# Tracing side-chain replacements in a minibinder for cyclic pyranopterin monophosphate synthase

The target was cyclic pyranopterin monophosphate synthase.

Target sequence: MVDEFTHLDNQGKARMVEINQKPDTSRRAVARGSIYMKANTLQKVKTNEMEKGDVLGVARVAAIMGTKRTGDLIPMCHPLMLTGIEVNFNFDEENCKIDIEVIVKTTGKTGVEMEALTGVSLAALTIYDMCKSIDKTMKIEHIRLAKKSGGQSGEIENE

Starting binder: QEDDEDFTEETFDELVEELGIDYDPDDPDQDPVDRAVARELMRLMQRYANNPERRRTALRILRNL

The two are predicted to dock like this:
Amino acid sequence: MVDEFTHLDNQGKARMVEINQKPDTSRRAVARGSIYMKANTLQKVKTNEMEKGDVLGVARVAAIMGTKRTGDLIPMCHPLMLTGIEVNFNFDEENCKIDIEVIVKTTGKTGVEMEALTGVSLAALTIYDMCKSIDKTMKIEHIRLAKKSGGQSGEIENE
Amino acid sequence: QEDDEDFTEETFDELVEELGIDYDPDDPDQDPVDRAVARELMRLMQRYANNPERRRTALRILRNL
């Protein structure tokens, strides 16, 4: 029955059939990025000694809100119903950076790459904002999609 | 009339509303993202229960999201 809508007819129905046949699937995206800072700044974030309080706690909220608000922030993205989100931070004292990872899941017809990327971006900007009074040298770098899975593209990994 | 207690039930409810999240801990169909935000907000506010200046600063930042 659904196959009756998969064939081309005389008016470009193939494009509509392609959309109608895209199944809901479990989809997952992992984005990563880094914020570089002075060793002194990093230590204060790590030991929770910043005057503005828990930098990573606030950044985690900002990241989660960023994934929720991606449809409002990125003009070509529609709002999605997300089924899961995870935000991870790792201190890399040797390279004087905080690594940020946002993992987003949904069930639906579209991927969540932009949600994950937006989450990382807002976490990094929040860390920057809370630390900028004591560190004017910080740089946000390497925001990228690290993994995606689900959908018609299957699984992709980028480090 | 009110003291400067930044984390109260009223302050939490106001922030939840300002952020546009719909949190109902008794709803089994609760949006997982809204639950995650609410849980992290509660954790943050409890962490600074005895430090009103840090709590006020965190709330200001969060309200501007």

Every structure here, and every verdict on whether a change helped binding, was computed rather than measured.

## Trial 1: Asp3Ala, Leu44Ile, Arg54Met and Asn64Lys

The binder's Leu44, in helix 2, lay against target Asp54, Gly57 and Val58. Its Arg54, in helix 3, touched target Gly53 and hydrogen-bonded to the backbone of Asn48 and Met50. Binder Asp3 and Asn64 had no lasting contacts.

Against the parent sequence, here the starting binder, the variant roughly tied on predicted affinity and was dropped. Ile44 retained only target Gly57, and Met54 only Gly53, hinting that the arginine's hydrogen bonds were dispensable.

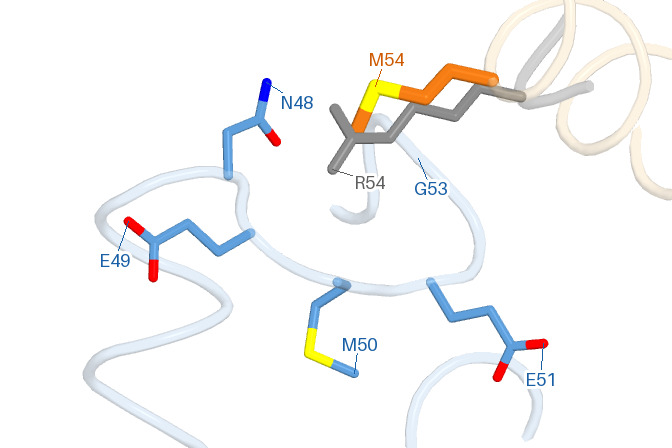
Arg54Met near target Asn48, Met50 and Gly53, with the old side chain gray, the new one orange and target residues blue. Each close-up shows one of several predicted models, with close polar atoms joined by dashes; the text counts only contacts that most of the models share.

## Trial 2: Asp31Leu and Asp34Asn

The binder's loop residue Asp31 grazed target Lys68 and Leu82, while Asp34, in helix 2, formed a salt bridge with that lysine.

The predicted outcome was a loss of affinity, and the pair was discarded. The variant could not be placed reliably on the target. Removing two negative charges near a lysine may have been responsible, though neither replacement was tested alone.

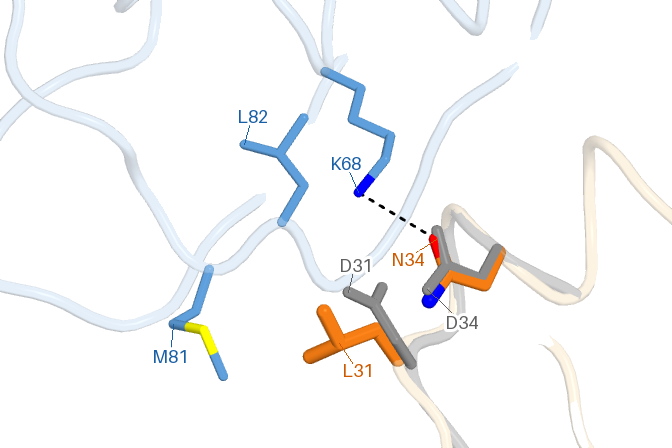
Asp31Leu and Asp34Asn beside target Lys68, Met81 and Leu82.

## Trial 3: Gly20Phe

Gly20, in the loop after the binder's first helix, only brushed target Lys68.

Phenylalanine was predicted to make the binder less sticky toward the target and was rejected. No dependable binding arrangement emerged. Perhaps a bulky aromatic ring suited neither this loop nor the charged surface nearby.

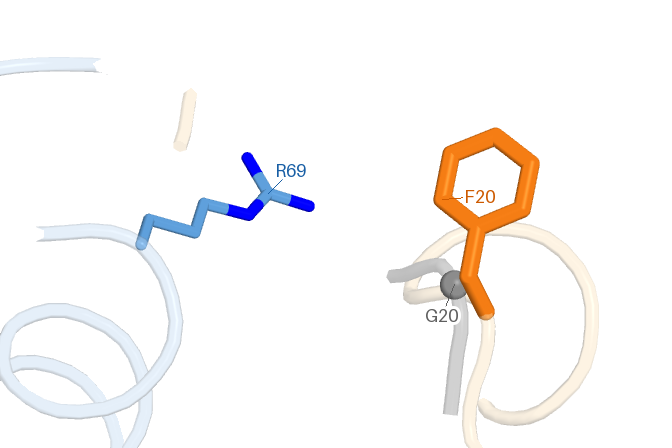
Gly20Phe with target Arg69.

## Trial 4: Thr57Lys

The binder's Thr57, in helix 3, rested against target Lys52.

Against the parent sequence, Thr57Lys likely tied on modelled binding, so it was not adopted. The longer side chain hydrogen-bonded to the backbone of target Glu51, but this apparently did no more than compensate for contacts lost.

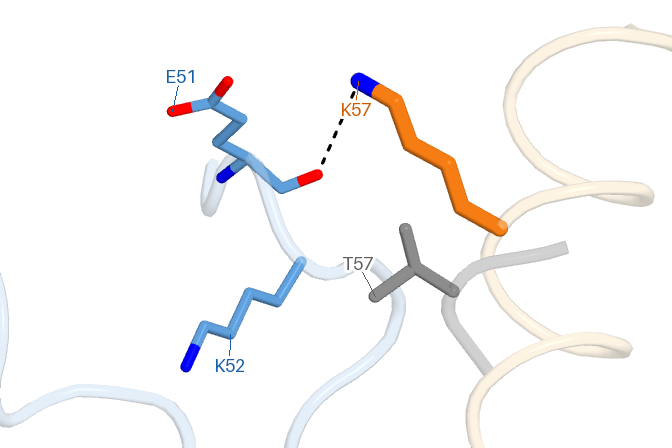
Thr57Lys beside target Glu51 and Lys52.

## Trial 5: Leu41Ile

Leu41, in the binder's helix 2, made a hydrophobic contact with target Val61.

Predicted affinity after Leu41Ile stood above that of the parent sequence, and the variant took its place. Isoleucine touched the same valine, which binder Leu65 now reached too. Binder Tyr48 and Arg54 gained hydrogen bonds to target Asp54 and Asn48, respectively, while a few other contacts lapsed. The different branching may have subtly reseated the helices.

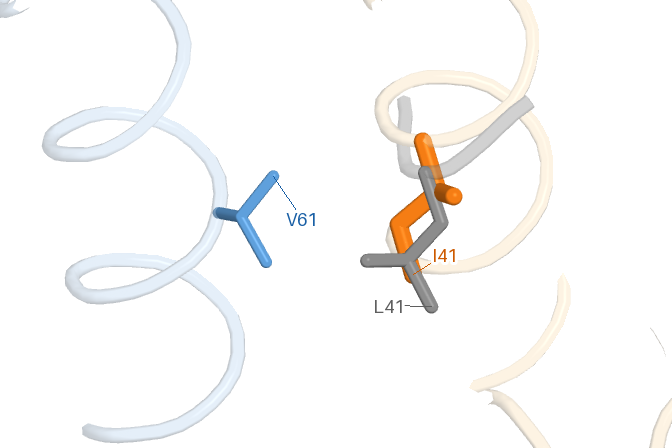
Leu41Ile against target Val61.

## Trial 6: Leu44Ile

The binder's Leu44 now sat against target Asp54 and Gly57.

The Leu44Ile variant tied with the parent sequence on computed affinity and was set aside. Isoleucine exchanged target Asp54 for Val58, and binder Ile41 lost touch with target Val61. Either isomer seemed able to cover the surface around the glycine.

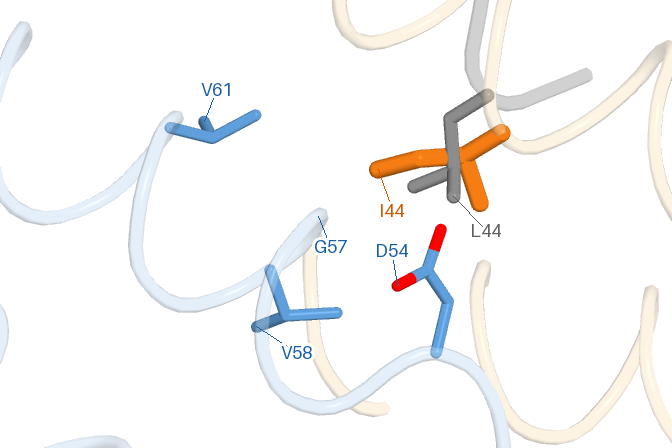
Leu44Ile among target Asp54, Gly57, Val58 and Val61.

## Trial 7: Val37Ala

Val37, in the binder's helix 2, touched target Ile64 and Met65.

The prediction was essentially no change in affinity, so valine stayed. Alanine kept only target Ile64, while the backbone of binder Gly20 gained a hydrogen bond to target Lys68. A methyl group was apparently enough here.

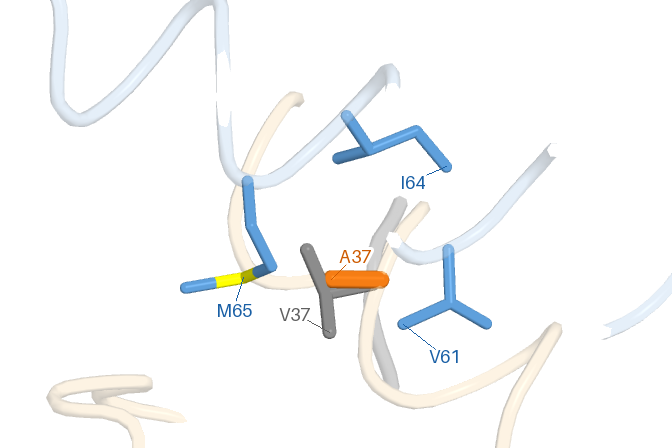
Val37Ala facing target Val61, Ile64 and Met65.

## Trial 8: Asp3Glu

Asp3, near the binder's N-terminus, had no persistent partner on the target.

Asp3Glu left the modelled binder about as sticky as before and was not retained. Glutamate found no partner either, as might be expected of a similar acid away from the interface.

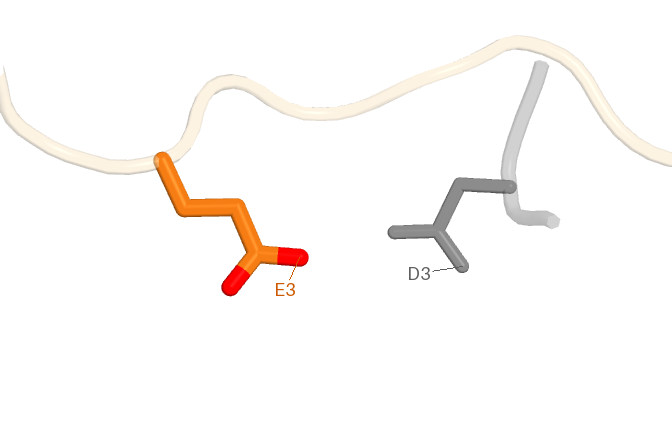
Asp3Glu, with the old binder laid onto the new pose and no target residue close enough to draw.

## Trial 9: Gly20Asp, Val33Ile, Leu44Ile and Ala58Gln

The binder's Gly20 skimmed target Lys68, and its Val33, in helix 2, met target Lys68 and Leu82. Binder Leu44 touched target Asp54 and Gly57, while Ala58, in helix 3, made no regular contact.

This combination likely won on predicted binding and became the parent sequence. Ile33 reached target Leu82, Gly84 and Ile85. Gln58 lay against target Gly53 and hydrogen-bonded to the backbone of Lys52 and Asp54. Asp20 still only grazed the target lysine, and Ile44 kept target Gly57.

Extra hydrophobic coverage and an amide paired with exposed backbone were both plausible contributors, but the trial could not separate them.

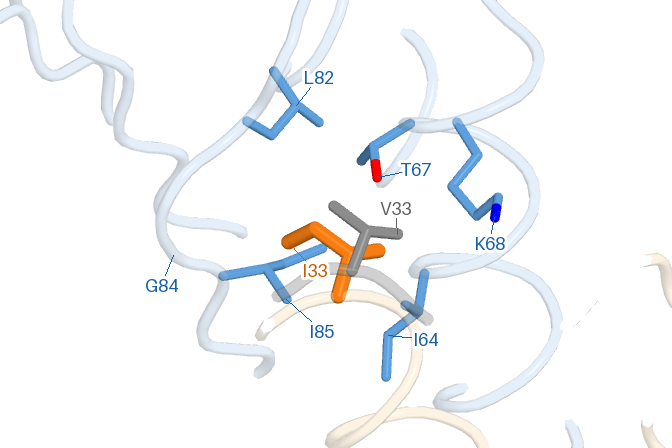
Val33Ile near target Lys68, Leu82, Gly84 and Ile85.

## Trial 10: Val37Ala on the updated parent sequence

Binder Val37 still contacted target Ile64 and Met65.

Computed affinity after Val37Ala stood above that of the parent sequence, and alanine was carried forward. It again touched only target Ile64, but now binder Leu65 picked up target Met65.

The contacts did not fully explain why this differed from the tie in trial 7. The smaller side chain may have helped the helix settle only once the intervening replacements were present.

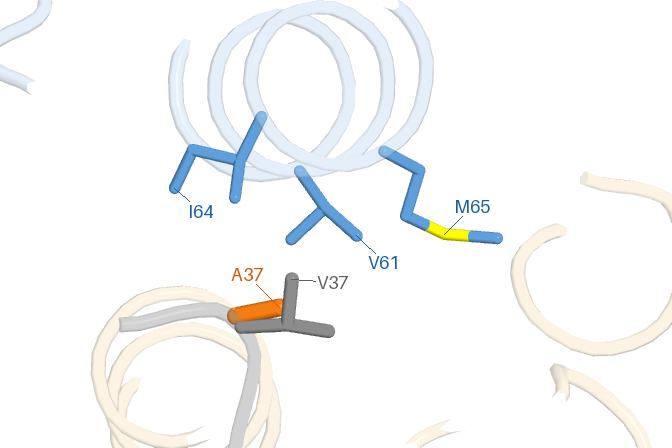
Val37Ala beside target Val61, Ile64 and Met65.

## Trial 11: Ala37Ser, Glu40Leu, Ile41Phe and Gln58Asn

In the binder's helix 2, Ala37 touched target Ile64, Glu40 and Ile41 both met target Val61, and Glu40 formed a salt bridge with target Arg60. Binder Gln58 held the target backbone at Lys52 and Asp54.

The variant lost heavily on predicted affinity and was discarded. Its position on the target was too uncertain to read contacts from. Possible causes included a hydroxyl facing a hydrophobic patch, the missing acid, an oversized ring and an amide with shorter reach.

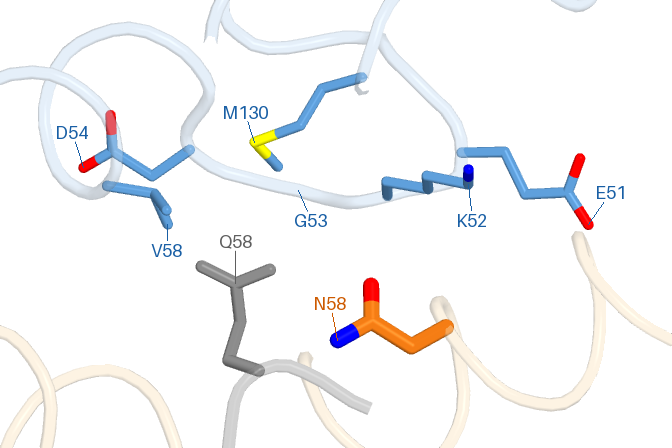
Gln58Asn, laid onto the earlier design's pose, near target Lys52, Gly53 and Asp54.

## Trial 12: Ile33Ala, Ile41Glu, Ile44Gly and Arg54Ala

Binder Ile33 covered target Lys68, Leu82, Gly84 and Ile85. Binder Ile41 met target Val61, and Ile44 met target Gly57 and Val58. The binder's Arg54 hydrogen-bonded to the backbone of target Met50.

The predicted outcome was a large loss of affinity, so the parent sequence remained. No trustworthy complex was obtained. Together, these replacements probably stripped too much hydrophobic surface, while also putting a charge opposite a valine and a flexible glycine inside a helix.

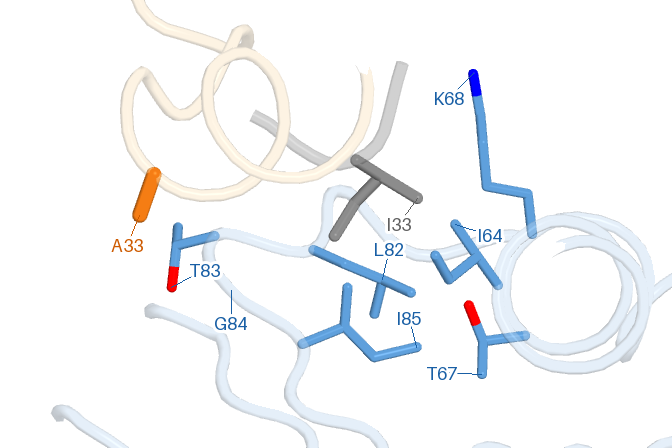
Ile33Ala, laid onto the earlier design's pose, near target Lys68, Leu82, Gly84 and Ile85.

## Trial 13: Arg54Met and Thr57Lys

The binder's Arg54 bonded to the backbone of target Met50, while its Thr57 no longer made a consistent contact.

The pair was predicted to make the binder stickier and entered the parent sequence. Met54 lay against target Gly53. Lys57 touched target Lys52 and hydrogen-bonded to the backbone of Glu51.

Methionine may have covered the exposed glycine while lysine supplied a new polar link to the same loop. Each had appeared in an earlier tie, so the benefit might have required both, or the changed background.

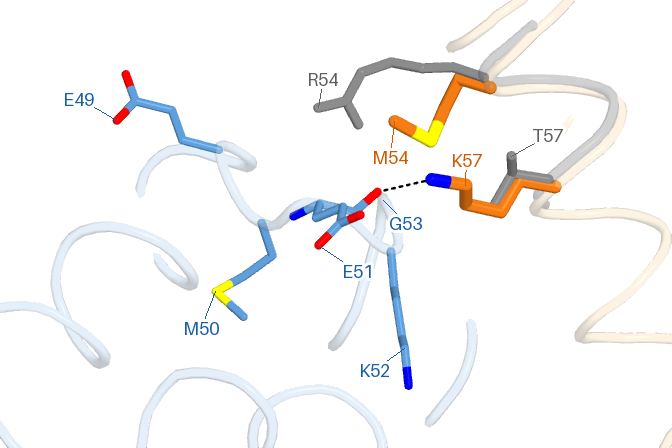
Arg54Met and Thr57Lys along the target loop from Glu49 to Gly53.

## Trial 14: Asp20Ser, Glu40Asp, Met54Ser and Leu65Gln

The backbone of binder Asp20 hydrogen-bonded to target Lys68. Binder Glu40 touched target Gly57, Arg60 and Val61, forming a salt bridge with the arginine. Binder Met54 covered target Gly53, and the terminal Leu65 met target Val61 and Ala62.

Against the parent sequence, this set likely lost by a wide margin on modelled binding, and it was rejected. Asp40 still touched target Arg60 but without the salt bridge. Ser54 had no stable contact, Ser20 only brushed target Arg69, and Gln65 shifted to target Val58. Shorter reach and reduced hydrophobic coverage probably combined, though no single replacement could be blamed.

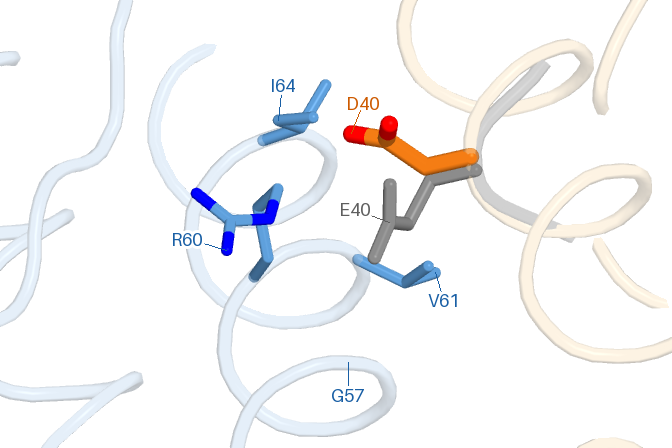
Glu40Asp near target Gly57, Arg60, Val61 and Ile64.

## Trial 15: Gln1Ser

Gln1, the binder's first residue, had no sustained contact with the target.

Predicted affinity after Gln1Ser stood about level with that of the parent sequence, which was retained. Serine also stayed clear of the interface, presumably leaving it undisturbed.

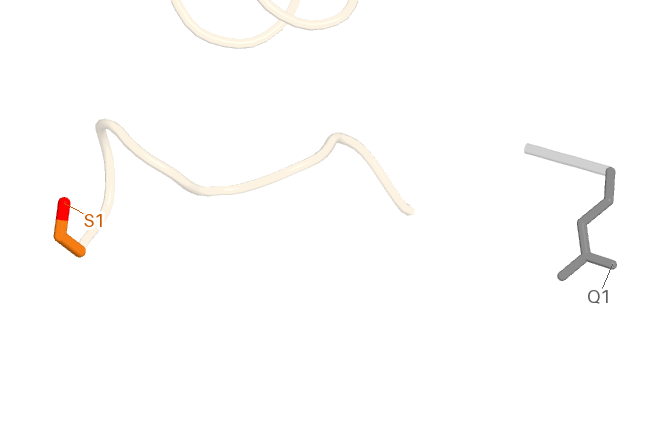
Gln1Ser, with the old binder laid onto the new pose and no target residue within drawing range.

## Trial 16: Glu14Arg

Glu14, in the binder's helix 1, did not engage the target.

The Glu14Arg variant tied on computed affinity and was not carried forward. Arginine made no lasting contact either, so the charge reversal was probably too remote to matter.

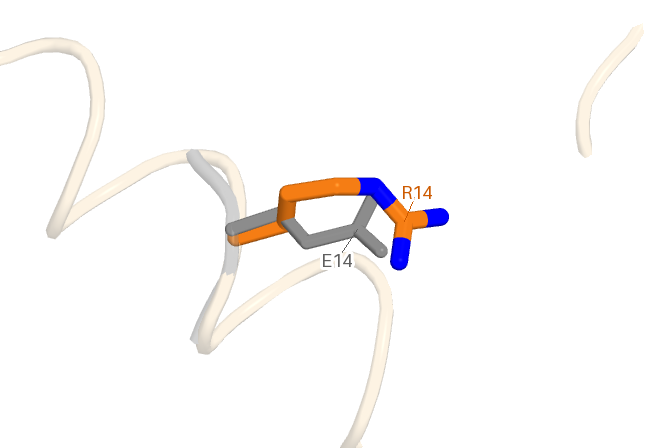
Glu14Arg, with no target residue near enough to be shown.

## Trial 17: Gln58Tyr

Binder Gln58 touched target Gly53 and hydrogen-bonded to the backbone of Lys52 and Asp54.

The prediction was a steep loss of affinity, and glutamine stayed. Tyrosine contacted target Gly53, Asp54 and Val58 and kept the Asp54 backbone bond, but lost the one to Lys52. Binder Met54 and Arg47 also lost contacts with this target loop, suggesting that the ring crowded its neighbours away.

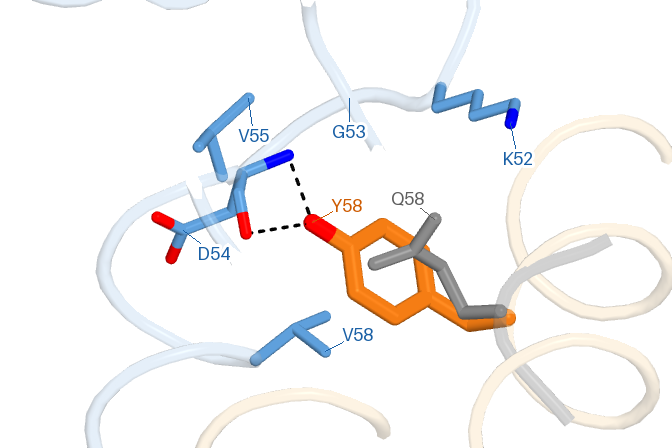
Gln58Tyr among target Lys52, Gly53, Asp54 and Val58.

## The resulting design

The best design came from trial 13. It carried Gly20Asp, Val33Ile, Val37Ala, Leu41Ile, Leu44Ile, Arg54Met, Thr57Lys and Ala58Gln, and was predicted to bind far better than the starting binder, with a confidently modelled interface.

Final binder: QEDDEDFTEETFDELVEELDIDYDPDDPDQDPIDRAAAREIMRIMQRYANNPEMRRKQLRILRNL

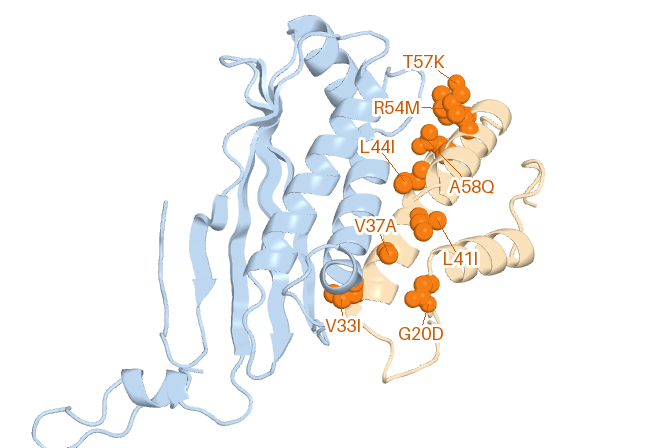
The whole final complex, with the target pale blue, the binder pale orange and side chains that differ from the start as orange spheres.

## What the target wanted from a binder

The predictions favored aliphatic side chains against the target helix bearing Gly57, Val58, Val61 and Ile64: binder Ile41, Ile44, Ile61, Leu62 and Leu65, with a small alanine at 37. Binder Ile33 extended that coverage to target Leu82, Gly84 and Ile85.

Around this core, the preferred models paired binder Asp34 with target Lys68, binder Glu40 with target Arg60, and binder Arg43 and Arg47 with target Asp54. The target loop from Glu51 to Asp54 took backbone hydrogen bonds from binder Tyr48, Lys57 and Gln58, with binder Met54 over its glycine. Several of these roles rested on modelled contacts or grouped replacements alone.

The clearest things to avoid were phenylalanine at binder position 20 and tyrosine at 58. The predictions also disfavored combinations that removed or shortened the interface acids, or traded hydrophobic contacts for tiny or polar side chains, while the replacements tried at binder positions 1, 3 and 14 made little difference.